Scientist: A tryptophan sits amid the acidic side chains of this site on our target, an (S)-ureidoglycine aminohydrolase cupin domain-containing protein from Microbacteriaceae.

Target sequence: MVDSSTNALQPGGMIDALALSLDLAPADNVVAGTPHTGFYELMDTDGRSVGIWELGVGTVTDTEIDEVFVVISGSATVEFDDSDETLSLRPGSVGRLGAGMRTRWTVTETLRKIYIT

Starting nanobody: EVKLVESGGGLVQPGGSLRLSCAASGSISILSIMGWYRQTPGKQRDLVADITSSGATYYGDSVKGRFTISRDNTKNTVYLQMNSLKPEDTAVYYCYGRLHHQPYYWGQGTQVTVSS

The two are predicted to dock like this:
């Protein structure tokens, strides 16, 4: 049972997002490779969710919600069904996703991001 | 444990309509995304349509203009109105849903057959 009262990141506290071990499982909607994925909720209160997400080497598709993310390790590209634009992600990349966007994530080095929704 | 319960599939003539519905039970959280994939034998599942809890929609190119997706967040239920059905719409339709970044939940699938 997932704990919906997430409080790993308290006021005054910190988490080492690069060092944190995530429980990984095979990804859904795989186009190529056998990537594994996982997440860890850091904070989920007051209509705000912050967490860590990881995706291994491979290609997956997804439908997005409103989100800002910061890439902290790895590399990937993100393609959008409705656009010719491609995001090339590396550590330090800050990206914005909109609700209903269809994305294709091609990961070349295991990617870890912090997400804020 | 979240369970997706589908209804509304069946046999219909070309040009006809069907309405699929899918309710999520066992979750007190509103699912971030709900929708349908479809699969014909020997092929990968294709996204038909989905809808976020905020109401943003996506339609696959082959169904745009003919299918309408909607949802009722208070019931964690998604609906697919399928109009102007064609033989190429014949497939097993799988409901899916998830909370963002979490694993997908899948329904058992319902057969839609469009044949004269």

Colleague: Every structure and outcome here is predicted, with no experimental check. Numbering is sequential, not antibody-style. Mutations are in the binder, and the residues they contact are the target's. Each mutant is compared with the baseline, the best design so far, and only improvements carry forward.

Scientist: Take tyrosine in place of Ile33, which rests on target Thr63 and Ile65, and asparagine in place of His100, which touches Ile65 and hydrogen-bonds to Glu67. Real talk, is that bad news for binding?

Colleague: Yes, predicted binding suffers badly, with no reliable pose. Tyrosine may be too bulky, though either mutation could be responsible.

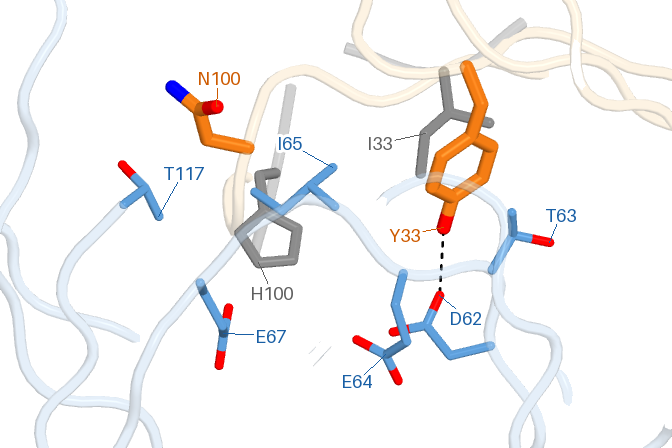
Tyr33 and Asn100 near target Thr63, Ile65 and Glu67, with old side chains gray, new ones orange and the target blue. In every panel, a dashed line is a polar contact in that particular model; a bond that most other predictions lack is treated as absent in the text.

Scientist: Does phenylalanine in place of Ala56, against target Ala99, with isoleucine in place of Tyr104, which contacts Asp28, Asn29 and Asp62, improve binding, or is it a liability?

Colleague: It's a serious predicted liability, and the pose becomes uncertain. Branched isoleucine may poorly imitate a flat ring.

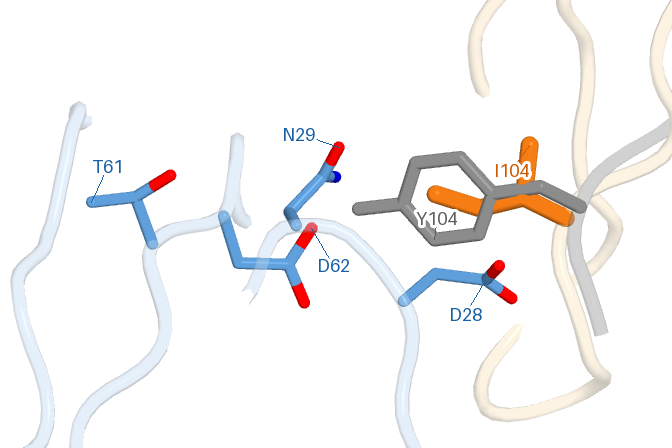
Ile104 near target Asp28, Asn29 and Asp62.

Scientist: Is glutamate in place of that Tyr104, with serine in place of Pro103, which grazes target Asp28 and Phe39, neutral for binding?

Colleague: No, it's modelled as highly detrimental, without a dependable pose. The nearby aspartates may repel glutamate.

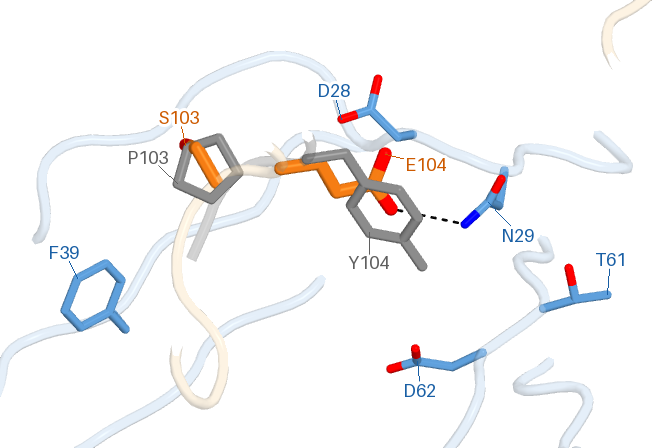
Ser103 and Glu104 near target Asp28, Phe39 and Asp62.

Scientist: How would you describe the impact of proline in place of Ile33, beside target Thr63, and arginine in place of Ser54, which brushes Ala99?

Colleague: Strongly negative, most likely; the prediction finds no convincing arrangement. Proline might distort the backbone at CDR1.

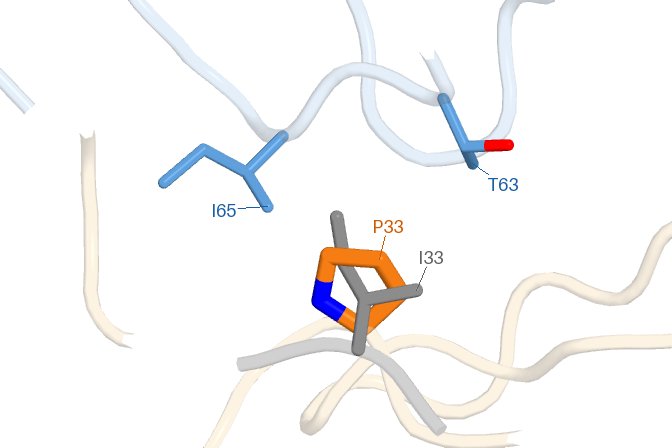
Pro33 near target Thr63 and Ile65.

Scientist: Consider leucine in place of both Ala56 and Tyr58, which touch target Ala99 and Arg102 respectively, phenylalanine in place of lightly engaged Pro103, and lysine in place of Arg98, which salt-bridges Asp62 and bonds to Thr63's backbone. Could that cost some grip?

Colleague: Yes, the predicted grip loosens sharply, leaving no trustworthy pose. Lysine keeps the charge but lacks arginine's forked hydrogen-bonding head, one possible cause among several.

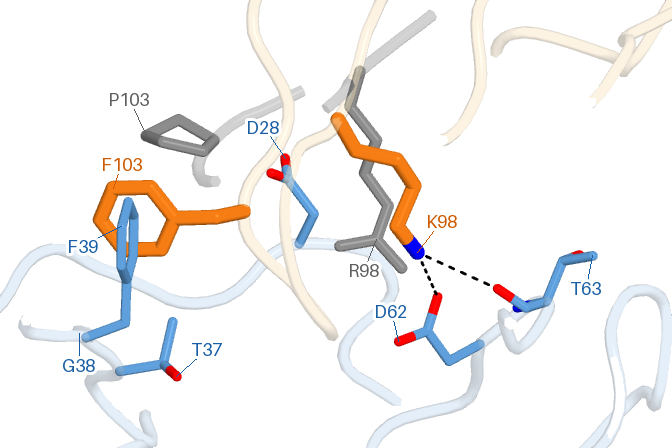
Lys98 and Phe103 near target Phe39, Asp62 and Thr63.

Scientist: Please tell me whether lysine in place of His100, by target Ile65 and Glu67, and phenylalanine in place of Tyr104, hydrogen-bonded to Asn29 and Asp62, tend to improve or spoil binding.

Colleague: They tend to improve it in the prediction, making a new baseline. Lys100 forms salt bridges with Asp62 and Glu64, so positive charge plausibly suits this acidic patch. Phe104 loses those hydrogen bonds but still lies against Asp28 and Asn29, suggesting the hydroxyl is dispensable.

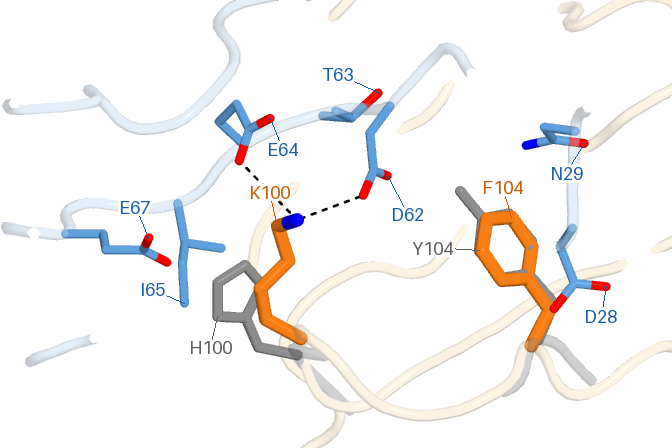
Lys100 and Phe104 near target Asp28, Asn29, Asp62 and Glu64.

Scientist: Now valine in place of Ile33, on target Thr63 and Ile65; asparagine in place of Tyr58, on Arg102; glycine in place of Gln102, on Phe39; and valine in place of Pro103, skimming Asp28 and Phe39. Bad news?

Colleague: No, good news: predicted binding rises, and all four join the baseline. Val33 keeps Thr63, while Gly102 and Val103 just brush Phe39. Asn58 still touches target Arg102 and hydrogen-bonds to target Gly100's backbone. That bond may offset Phe104's reduced contact with Asp28 and Asn29, but no mutation is tested alone.

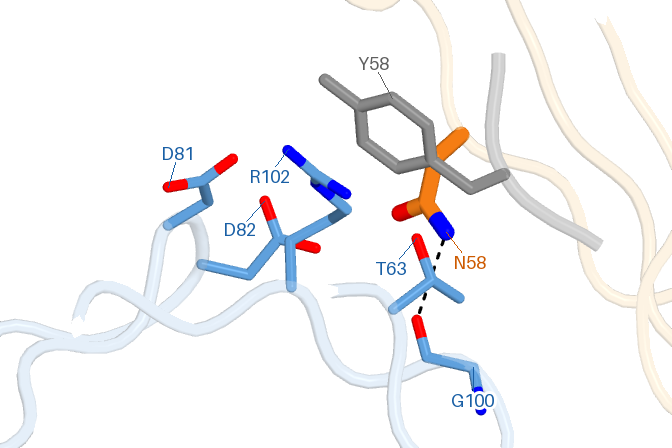
Asn58 near target Gly100 and Arg102.

Scientist: Is glutamine in place of Asp50, hydrogen-bonded to target Thr63, with valine in place of His101, against Trp53 and Tyr115, an improvement or a liability?

Colleague: A major liability, computationally, with no settled pose. Glutamine may overshoot Thr63, and valine may be too short to reach the aromatics.

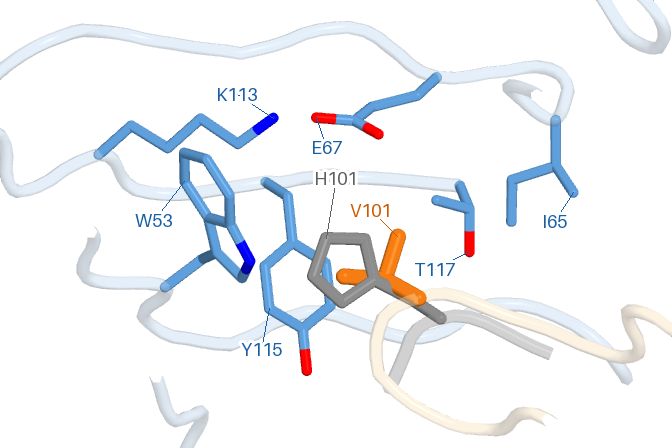
Val101 near target Trp53 and Tyr115.

Scientist: Try serine in place of Val33, on target Thr63; lysine in place of Arg98, paired with Asp62; phenylalanine in place of His101, on Trp53 and Tyr115; and methionine in place of Gly102, grazing Phe39. Is that neutral?

Colleague: No, it's predicted to be very detrimental, and the placement is unreliable. Lys98 again accompanies a loss, but is again not isolated.

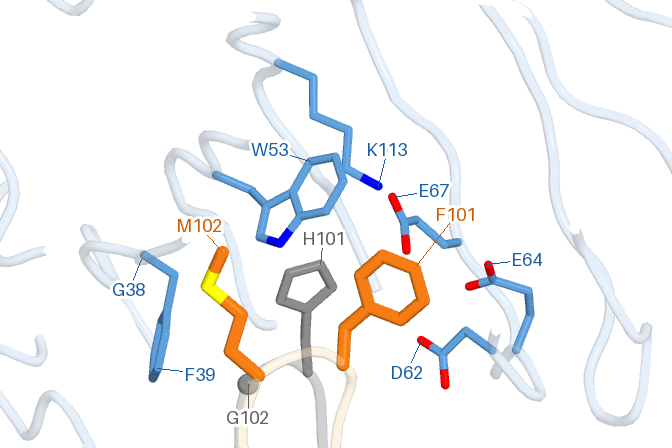
Phe101 and Met102, laid onto the earlier pose, near target Phe39 and Trp53.

Scientist: What's the impact of arginine in place of Ile30 and aspartate in place of Leu99? Neither original residue steadily touches the target.

Colleague: Positive, most likely, so this becomes the baseline. The new residues make no lasting contact either, but binder Arg98 gains a salt bridge to target Glu64, and binder His101 hydrogen-bonds to Glu41. The loops may be repositioned, though the contacts don't explain how.

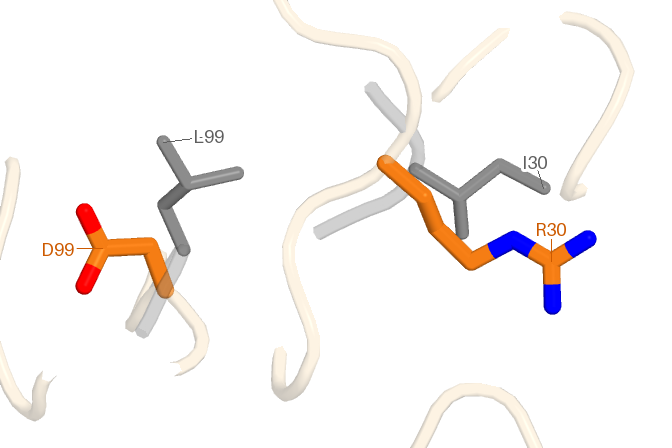
Arg30 and Asp99, with the old binder laid onto the new pose and no target residue close enough to draw.

Scientist: Take asparagine in place of Ser32, on target Ile65; isoleucine in place of Asp50, bonded to Thr63; glutamine in place of Thr52, on Ala99; and tyrosine in place of Asn58, bonded to Gly100. Could the grip suffer?

Colleague: Yes, the modelled grip loosens greatly, with no credible pose. Earlier baselines accommodate Tyr58, so I suspect isoleucine, whose side chain cannot hydrogen-bond.

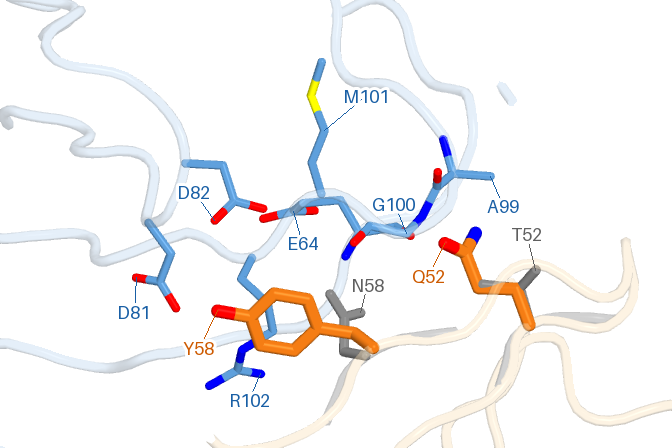
Gln52 and Tyr58, laid onto the earlier pose, near target Ala99, Gly100 and Arg102.

Scientist: Would leucine in place of Asp50, Thr63's partner, and methionine in place of Phe104, against target Asp28 and Asp62, improve or spoil binding?

Colleague: They're expected to spoil it severely, and no clear pose emerges. Losing either the polar group or the ring could explain that.

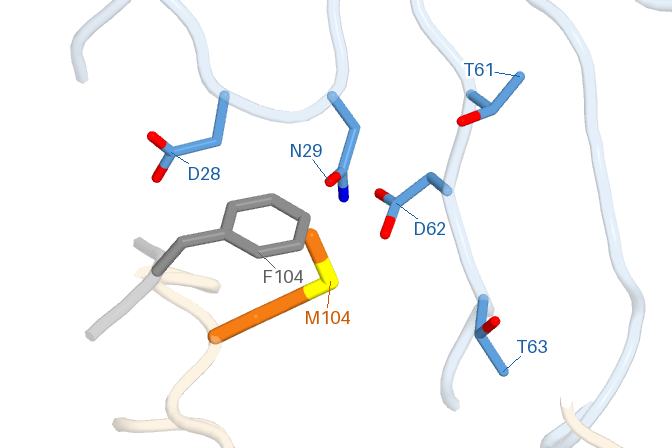
Met104 near target Asp28 and Asp62.

Scientist: Is it bad news to have leucine in place of Val33, on target Thr63, and glycine in place of Arg98, bridging Asp62 and Glu64?

Colleague: Yes, predicted binding suffers heavily, and the pose is doubtful. Glycine cannot make those salt bridges, the likeliest reason.

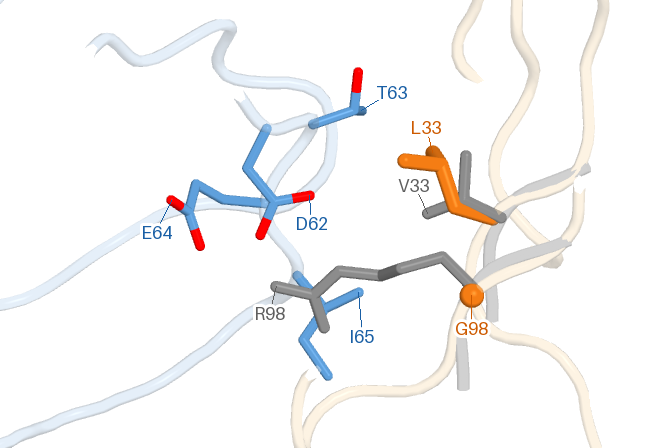
Leu33 and Gly98, laid onto the earlier pose, near target Asp62, Thr63 and Glu64.

Scientist: And glycine in place of Asn58, which holds target Gly100 and Arg102, with threonine in place of Phe104, on Asp28 and Asp62? Improvement or liability?

Colleague: A large predicted liability. Gly58 has no steady contact, and Thr104 keeps only Asp28. Both side chains are probably too small to span the gap.

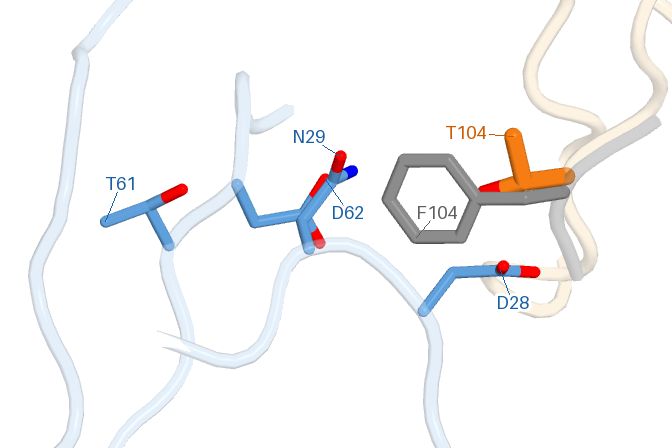
Thr104 near target Asp28 and Asp62.

Scientist: Consider glutamate in place of Asp50, bonded to target Thr63; arginine in place of Ser54, brushing Ala99; tyrosine in place of Arg98, bridging Asp62 and Glu64; and phenylalanine in place of His101, bonded to Glu41 and Tyr115. A neutral change?

Colleague: No, it's computed to be deeply detrimental, with no firm placement. Tyrosine lacks arginine's charge and phenylalanine lacks histidine's nitrogens, so lost polar contacts are plausible culprits.

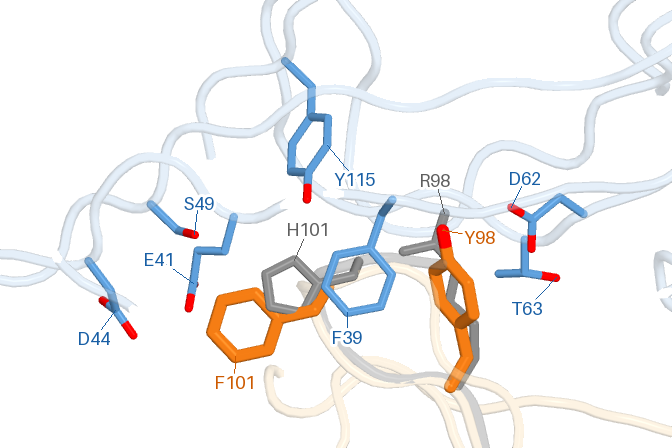
Tyr98 and Phe101, laid onto the earlier pose, near target Glu41, Asp62 and Tyr115.

Scientist: How would you describe threonine in place of Val33 and alanine in place of Asp50, where both originals contact target Thr63?

Colleague: Very negative, most likely, and the predicted pose is unreliable. Threonine preserves valine's shape, which points tentatively to Asp50's missing hydrogen bond.

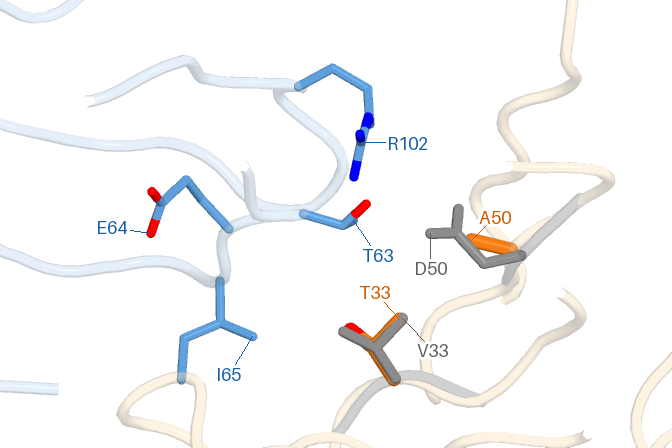
Thr33 and Ala50, laid onto the earlier pose, near target Thr63.

Scientist: Could histidine in place of Val33, on target Thr63, and lysine in place of Asn58, by Gly100 and Arg102, cost some grip?

Colleague: Yes, much of the predicted grip goes, along with any well-defined pose. Histidine may crowd Thr63, and target Arg102 may repel lysine.

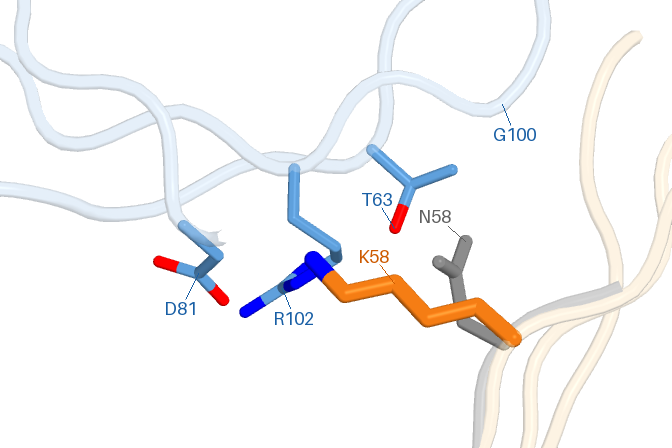
Lys58, laid onto the earlier pose, near target Gly100 and Arg102.

Scientist: Which design comes out best?

Colleague: The baseline carrying Arg30, Val33, Asn58, Asp99, Lys100, Gly102, Val103 and Phe104. It is predicted to bind far better than the start, with a confidently modelled interface.

Final sequence: EVKLVESGGGLVQPGGSLRLSCAASGSISRLSVMGWYRQTPGKQRDLVADITSSGATNYGDSVKGRFTISRDNTKNTVYLQMNSLKPEDTAVYYCYGRDKHGVFYWGQGTQVTVSS

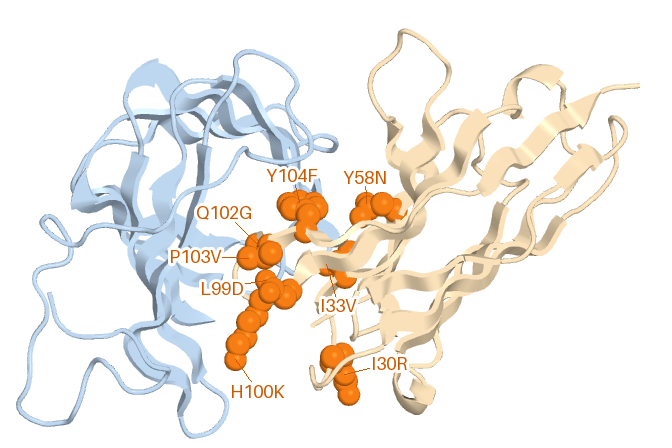
The final complex, target pale blue and binder pale orange, with side chains that differ from the start as orange spheres.

Scientist: So what does this target want?

Colleague: The predictions favor positive charge facing its acidic residues: binder Arg98 against Asp62 and Glu64, and Lys100, which ends up paired with Asp44. They favor hydrogen-bonding side chains in Asp50 for target Thr63, Asn58 for target Gly100, and His101 for Glu41 and Tyr115. Binder position 33 suits valine or isoleucine, and 104 an aromatic ring against Asp28. Framework Tyr37 and Trp106 add hydrogen bonds to target Asn29 and Asp28.

They disfavor replacing binder Asp50, Arg98 or His101, even conservatively, removing the ring at 104, or putting rings at 33. Since the mutations always come in groups, each single-position preference remains an inference.